A binder at this site on a flatworm NADP-dependent oxidoreductase domain-containing protein faced a mixed chemical problem: covering aromatic rings, mostly on loops, while satisfying the polar and charged groups among them. The binder was a nanobody, numbered here sequentially along its chain, as is the target. All structures and binding effects below are model predictions, not experimental findings.

Target: MMQTSLKLLSGESIPMLGLGTWTAPPGTMKTVIFSALKAGYRHIDAAFLYGNEKDIGEALEESMKKLNIQREDIFITTKCWCTHLRPEYVRKCCQMSLSDLRLPYVDLYLIHWPVAFQHSDVSFPRASNGHDFLLDDVPLLDTWKAMENLVDDGMVRAIGLSNFNRRQIDTIMNGARIKPVNLQIEINANFPNTKLVEYAQASGLTVTAYAPLGSPSAAVWKDVIQGFWPVYLFTVIKPIFSLLPGFVKSRNATTKRRLRSCFAIYCNEI

Starting nanobody: QVQLQESGGGLVQPGGSLRLSCAASGTEIIMSSMGWYRQAPGKERELVASISTQGDTKYAESVEGRFTISRDNVKNTLYLQMNSLKPEDTAMYYCRDEMLLSWGQGTQVTVSS

Co-folded model of the target and the binder:
Amino acid sequence: MMQTSLKLLSGESIPMLGLGTWTAPPGTMKTVIFSALKAGYRHIDAAFLYGNEKDIGEALEESMKKLNIQREDIFITTKCWCTHLRPEYVRKCCQMSLSDLRLPYVDLYLIHWPVAFQHSDVSFPRASNGHDFLLDDVPLLDTWKAMENLVDDGMVRAIGLSNFNRRQIDTIMNGARIKPVNLQIEINANFPNTKLVEYAQASGLTVTAYAPLGSPSAAVWKDVIQGFWPVYLFTVIKPIFSLLPGFVKSRNATTKRRLRSCFAIYCNEI
Amino acid sequence: QVQLQESGGGLVQPGGSLRLSCAASGTEIIMSSMGWYRQAPGKERELVASISTQGDTKYAESVEGRFTISRDNVKNTLYLQMNSLKPEDTAMYYCRDEMLLSWGQGTQVTVSS
């Protein structure tokens, strides 16, 4: 029997199939969100960086009214960007996302990358030479403490990590008061990331794959691209130790199955 | 607007080396996995090398050990170092942003005596 959600350490359930929002063309968000929700999507993945959270918020508000979907029925992820990892800016980043999304809370809030930039209105601040990033020296645990305060204040239900390696995950796990519940990383046929997935799941983290359809093989890309808008599919990976024997098969077969499910949902709503 | 511009192609003798560059603008490649593809006349475009957001690499069997993909996120540039070039490496080489599904215009590599 196929699971549709996994339980987070914080007690909430995360829907396994999610809609990514990076690079959605301007003016398409209402159509994309409405079609996804009508097709049964209940997980939307956003980020402060993407610059489209106002459009997402407007689309969510309208679509949920039309479809009679309640806030508690939808799982919303957003992410704290590199320019806001210094503790005094973490809350501000979250507040801006909540305001734009028109939400009183998000279900999951991630550190987007384990790299801090100097605080700026520009997402990728560079020195006057036009080359060097303006980095900031922020210990990851200092950012994490600010993330924990967002949970305490009810702004986010759970907190997690994106693009962290094993050592960085360990740094957080060893010093956290509130444990991360999720790791979001690139996982696809070319980059299965099996060792990091196994490690994260053994540590109690759910793992979300981004770009699961991003195989660079021309044959795979022909299957993915034909008749399909470039919308990122996000998929929470079942635990490797999930014990239904028929489900623990090739990751490539699972990836193709998830691709077809995404296409069927999206195409049926056009 | 996302643009990917390849350079560094040209004519080279068998056994020679070239270094291809792909300069990105309108996006930051730190966010993306990136790839090099090639298309020889009369053939389908094929993957040559790819590099993940985490820095993991994958190569086509025909180029493994001879080609090296790398990225400089600060310069927003993708590279392909091609050593021990063979006539069968002759093709138009394309840079791709795998997350944005964007292509460059291509740069010609010709390996002939």

## Variant 1: positions 28 and 100

Tryptophan went in place of the binder's Glu28, which touched target Phe124 and formed a salt bridge with Arg126. Isoleucine replaced Leu100, which lay against target Trp22 and Thr23. The pair was predicted to be neutral and was dropped. In a shifted pose, Trp28 reached target Trp81, Trp113 and Phe117, but losing the salt bridge and position 100's contacts may have offset this.

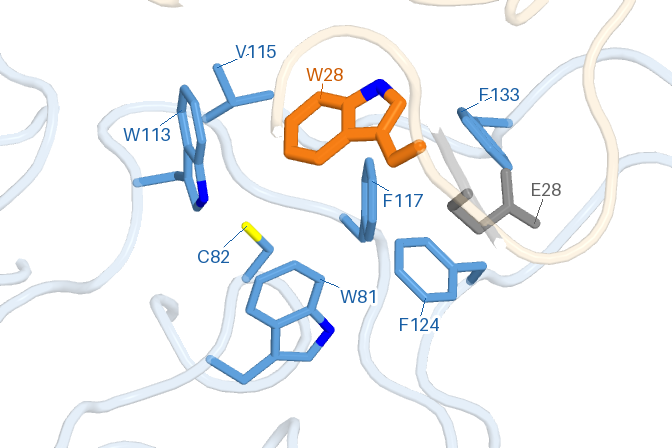
Tryptophan in place of Glu28 near target Trp81, Trp113 and Phe117, with the old side chain gray, the new orange and the target blue. Here and below, any dashes link polar atoms that lie close in one sampled model; only those that persist from model to model count as bonds in the text.

## Variant 2: positions 31 and 58

Alanine replaced Met31, which sat among target Trp22, Leu49, Trp81 and Phe124, and threonine replaced Lys58, a hydrogen-bond partner of target Asn190. This variant scored below the starting design. The pose moved, and although Thr58 bonded to Asn190's backbone, Ala31 only grazed the aromatic cluster, probably leaving it underfilled.

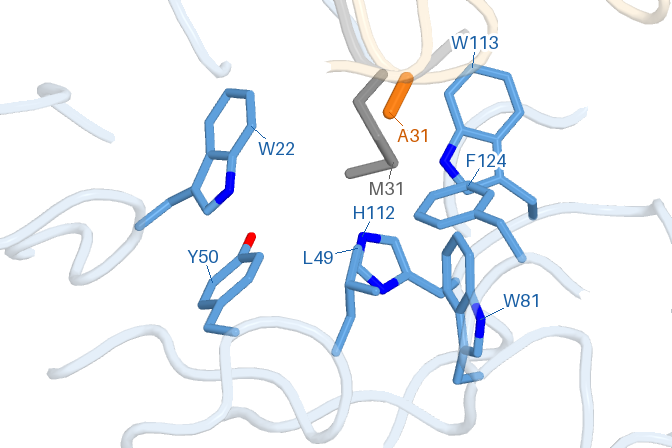
Alanine in place of Met31, with target Trp22, Trp81 and Phe124.

## Variant 3: positions 31 and 56

Aspartate took the place of Met31 in that cluster, and threonine that of Asp56, which touched target Phe191. Computed binding fell sharply. No reliable pose emerged, so the cost of burying a charge among rings is only a possible explanation.

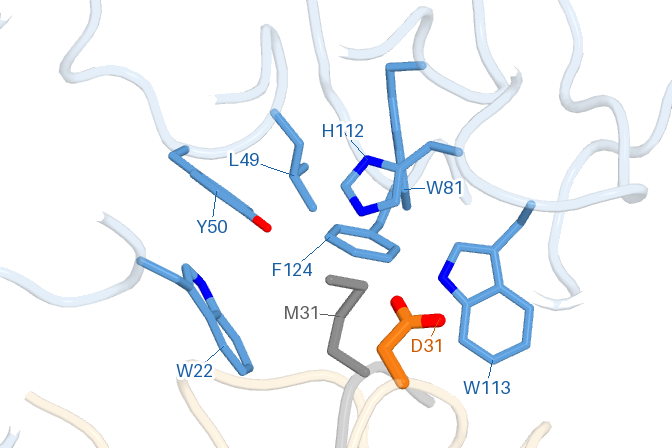
Aspartate in place of Met31, laid onto the earlier design's pose near target Trp22 and Trp81.

## Variant 4: positions 31 and 96

Isoleucine was tried in place of Met31, within the same cluster, with valine in place of Arg96, which had no lasting target contact. The modelled interface improved, making this the best design so far. Ile31 met target Trp22, Trp113 and Phe124, Val96 touched Pro216, and binder Tyr37 gained a hydrogen bond to target Ser215. A rigid, branched hydrocarbon plausibly suited the rings.

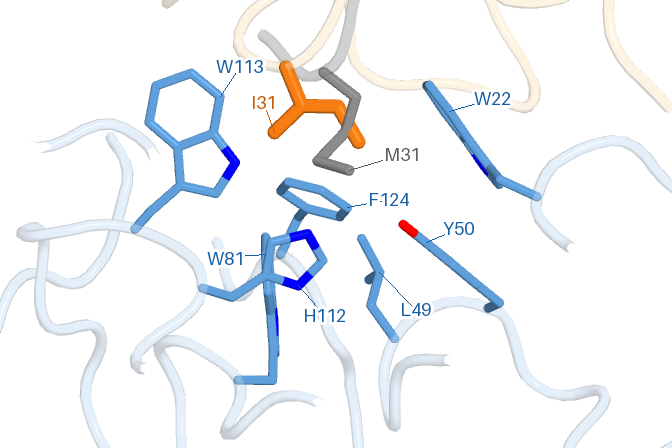
Isoleucine in place of Met31, with target Trp22, Trp113 and Phe124.

## Variant 5: positions 51 and 56

Threonine replaced Ile51, which just brushed target Phe191, and leucine replaced Asp56, which rested on that ring. Computed binding went up, and both swaps were kept. Thr51 stayed peripheral, while Leu56 covered target Phe191 and Asn193. Binder Gln54 gained hydrogen bonds to target Asn193 and the Phe164 backbone. Hydrocarbon probably made a better neighbor for the ring than carboxylate had.

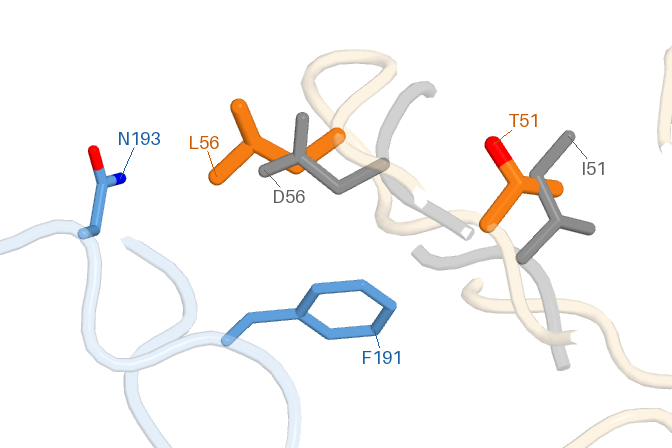
Leucine in place of Asp56 and threonine in place of Ile51, with target Phe191 and Asn193.

## Variant 6: positions 58 and 100

Aspartate replaced Lys58, then against target Asn190 and Phe191. Isoleucine replaced Leu100, which touched target Trp22 and Thr23 and made a backbone hydrogen bond to Tyr232. The combination was predicted to be deleterious. Asp58 traded its packing for a salt bridge with target Lys256, and Ile100 kept its packing but lost the hydrogen bond. The new charge pair apparently could not cover those losses.

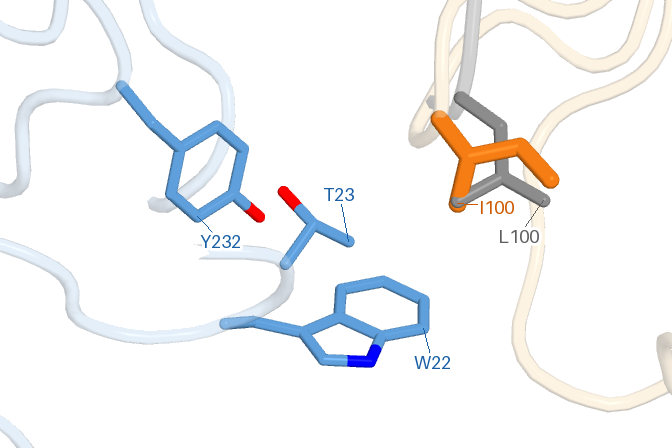
Isoleucine in place of Leu100, with target Trp22, Thr23 and Tyr232.

## Variant 7: positions 30 and 101

Methionine went in place of Ile30, a neighbor of target Phe124 and Phe133, and phenylalanine in place of Leu101, which met target Pro216 and Trp221. The variant scored above the best design so far and succeeded it. Phe101 kept the same partners, whereas Met30 switched to target Trp113 and Phe117, perhaps through its longer, flexible reach. Binder Asn73 also gained a backbone hydrogen bond to target Arg126.

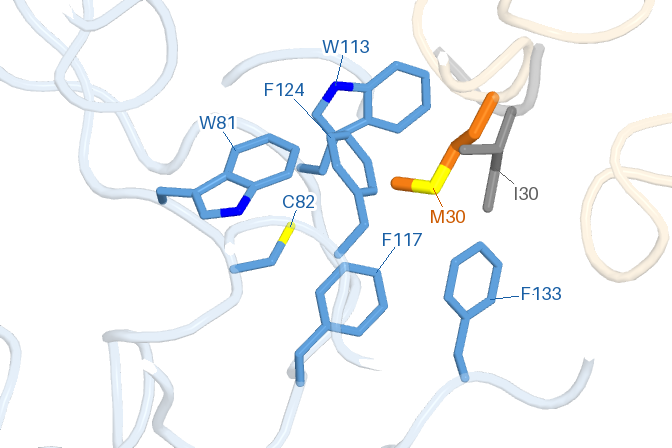
Methionine in place of Ile30, with target Trp113, Phe117, Phe124 and Phe133.

## Variant 8: positions 54 and 56

Asparagine replaced Gln54, which touched target Ile185 and hydrogen-bonded to Phe164 and Asn193. Isoleucine replaced Leu56, beside target Phe191 and Asn193. The modelled interface deteriorated. Ile56 retained both partners, but Asn54 lost both hydrogen bonds, suggesting that the amide needed glutamine's extra carbon to reach.

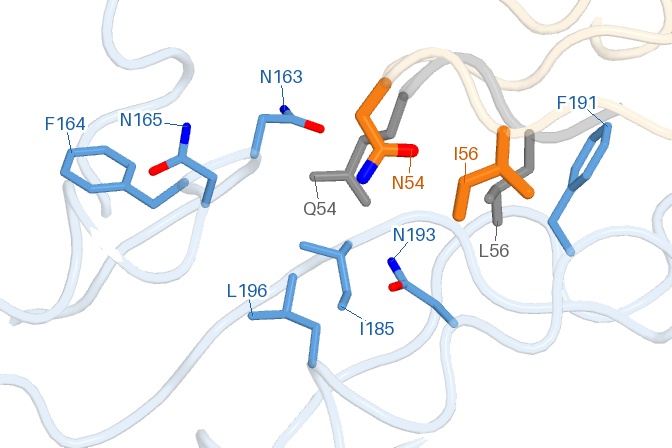
Asparagine in place of Gln54 and isoleucine in place of Leu56, with target Phe164, Phe191 and Asn193.

## Variant 9: positions 33 and 101

Tyrosine took the place of Ser33, a hydrogen-bond partner of target Glu186, and histidine that of Phe101, against target Pro216 and Trp221. The swaps were predicted to be strongly deleterious. Tyr33 bonded to target Asn190 instead, and His101 merely skimmed Ser215. Binder Thr53, Gln54 and Met99 each lost a contact, as though the bulky tyrosine had crowded the interface.

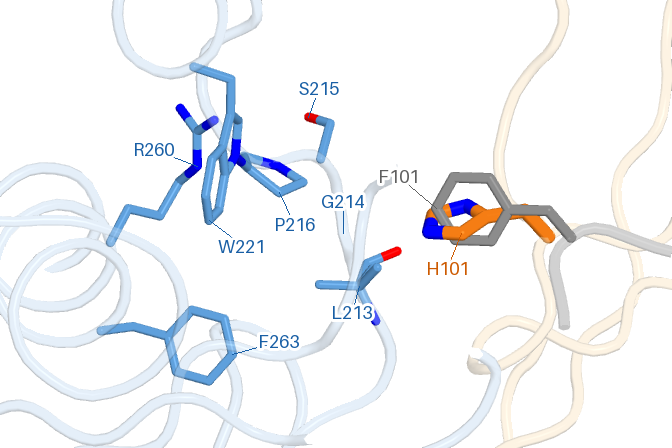
Histidine in place of Phe101, with target Ser215, Pro216 and Trp221.

## Variant 10: positions 53 and 96

Serine replaced Thr53, which touched target Trp113 and Tyr210 and hydrogen-bonded to Glu186 and Tyr210. Arginine returned in place of Val96, by then without a stable contact. Computed binding hardly moved, and neither swap was kept. Ser53 preserved the hydrogen bonds, so the hydroxyl seemed more important than the methyl. Arg96 made no lasting contact, hinting that Ile31 had contributed more to variant 4.

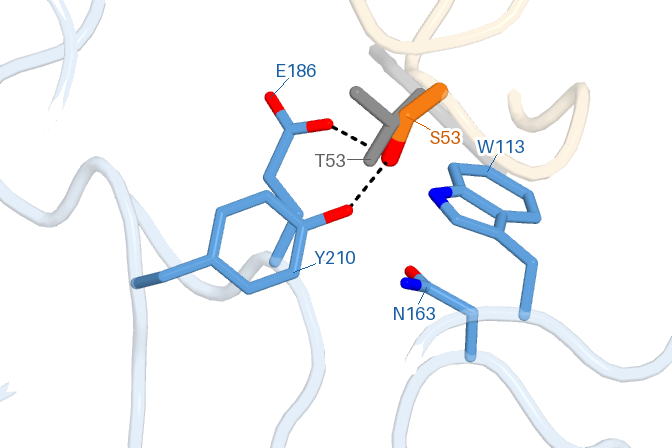
Serine in place of Thr53, with target Trp113, Glu186 and Tyr210.

## Variant 11: positions 56 and 57

Arginine went in place of Leu56, against target Phe191 and Asn193, and tyrosine in place of Thr57, at the fringe of Phe191. This scored far below the best design so far. Arg56 still touched Phe191 and hydrogen-bonded to Asn193, while Tyr57 stayed marginal. Charge beside the ring may have been costly, but the contacts did not explain so large a drop.

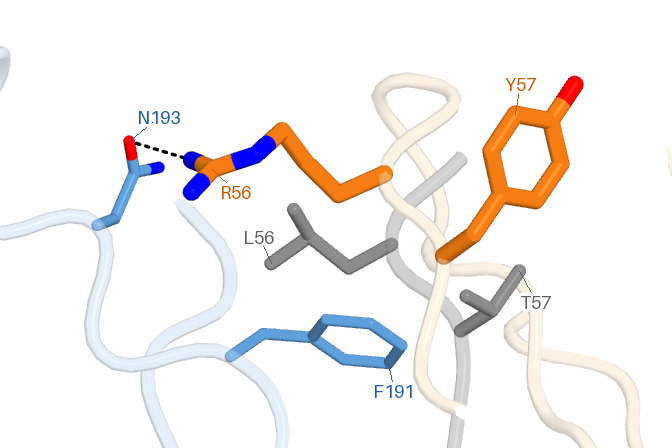
Arginine in place of Leu56 and tyrosine in place of Thr57, with target Phe191 and Asn193.

## Variant 12: positions 50 and 101

Threonine replaced Ser50, in faint contact with target Phe191, and serine replaced Phe101, which covered target Pro216 and Trp221. The predicted effect was neutral, so the design stayed as it was. Thr50 settled against target Asn190 and Phe191, while Ser101 made only glancing contacts. Either the ring at 101 mattered little or Thr50 compensated.

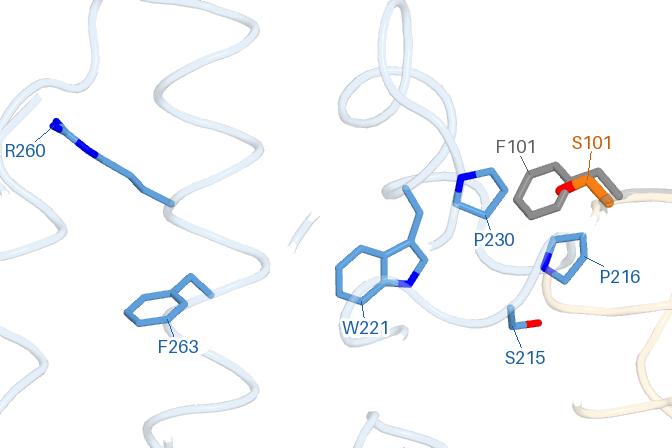
Serine in place of Phe101, with target Pro216, Trp221 and Pro230.

## Variant 13: positions 52 and 101

Phenylalanine took the place of Ser52, next to target Phe191, and glutamate that of Phe101, on target Pro216 and Trp221. The modelled interface deteriorated severely. Phe52 met target Glu186, Asn190 and Phe191, but binder Gln54 and Leu56 lost contacts, and Glu101 scarcely engaged. Crowding at 52 or charge near a nonpolar patch could have been responsible.

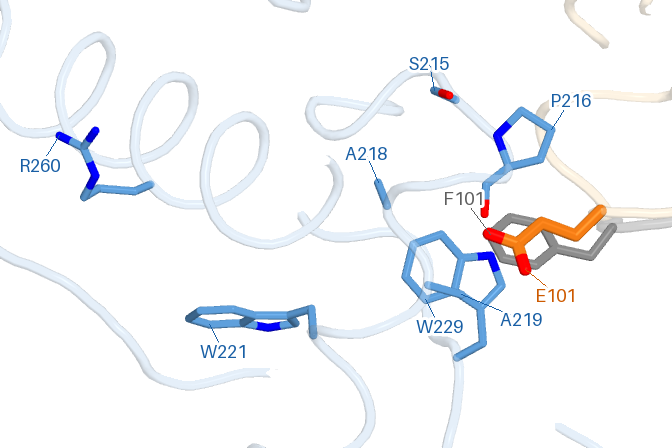
Glutamate in place of Phe101, with target Ser215, Pro216 and Trp221.

## Variant 14: positions 31 and 98

Asparagine replaced Ile31, among target Trp22, Trp113 and Phe124. Glutamine replaced Glu98, which touched target Pro216 and hydrogen-bonded to Ser215. Computed binding went down. Asn31 bonded to Trp113 but left Phe124, and Gln98 lost Ser215. A polar group was probably a poor substitute for hydrocarbon in the cluster, though either swap could have contributed.

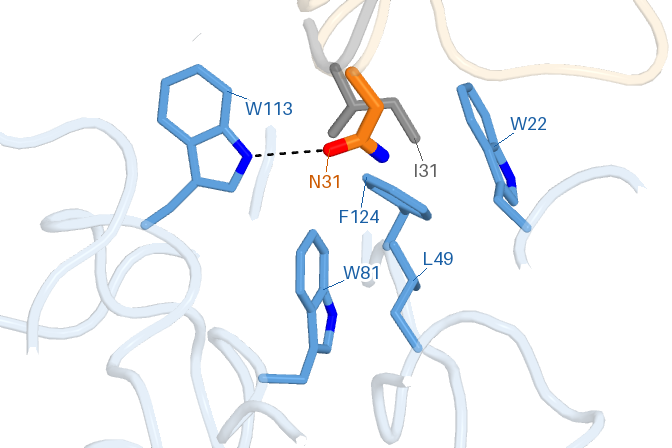
Asparagine in place of Ile31, with target Trp22, Trp113 and Phe124.

## Variant 15: positions 33 and 52

Phenylalanine went in place of Ser33, bonded to target Glu186, and threonine in place of Ser52, beside target Phe191. The pair scored far below the best design so far. Both new side chains touched Glu186 and Phe191, but the hydrogen bond was gone. Binder Thr53, Gln54 and Met99 lost the same contacts as in variant 9, again suggesting too little room for a ring at 33.

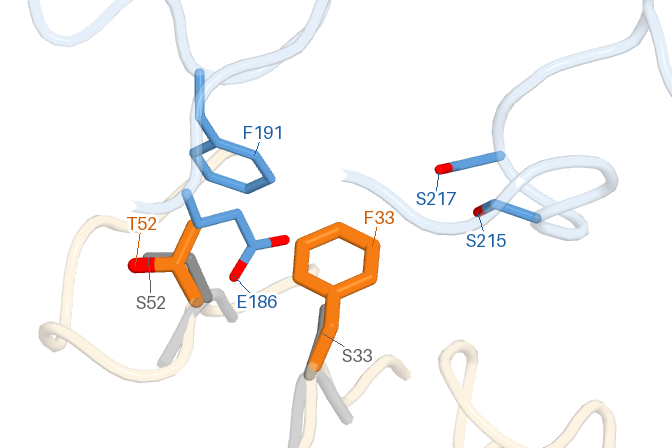
Phenylalanine in place of Ser33 and threonine in place of Ser52, with target Glu186 and Phe191.

## What the predictions favored

Variant 7 was the best overall, carrying Met30, Ile31, Thr51, Leu56, Val96 and Phe101. It scored far above the start, with a confidently modelled interface.

Final nanobody: QVQLQESGGGLVQPGGSLRLSCAASGTEIMISSMGWYRQAPGKERELVASTSTQGLTKYAESVEGRFTISRDNVKNTLYLQMNSLKPEDTAMYYCVDEMLFSWGQGTQVTVSS

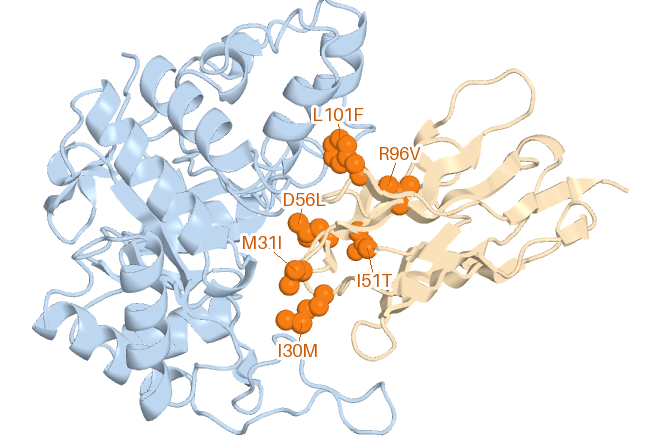
The final complex, with the target pale blue, the binder pale orange and side chains that differ from the start as orange spheres.

Because swaps came in pairs, individual preferences remained inferences. The predictions favored substantial nonpolar side chains at binder positions 30 and 31 for the target's aromatic cluster, and leucine at 56 for target Phe191. Around target Glu186 they favored small serines at binder 33 and 52 and a hydroxyl at 53. Binder Gln54 supplied a long amide, Lys58 lay along target Asn190 and Phe191, Glu98 bonded to target Ser215, and Met99 and Leu100 covered target Trp22. Binder positions 96 and 101 appeared more tolerant.

The predictions argued against tiny or polar residues at binder position 31, added bulk at 33 or 52, shorter side chains at 54 or 58, and charge at 56 or 101.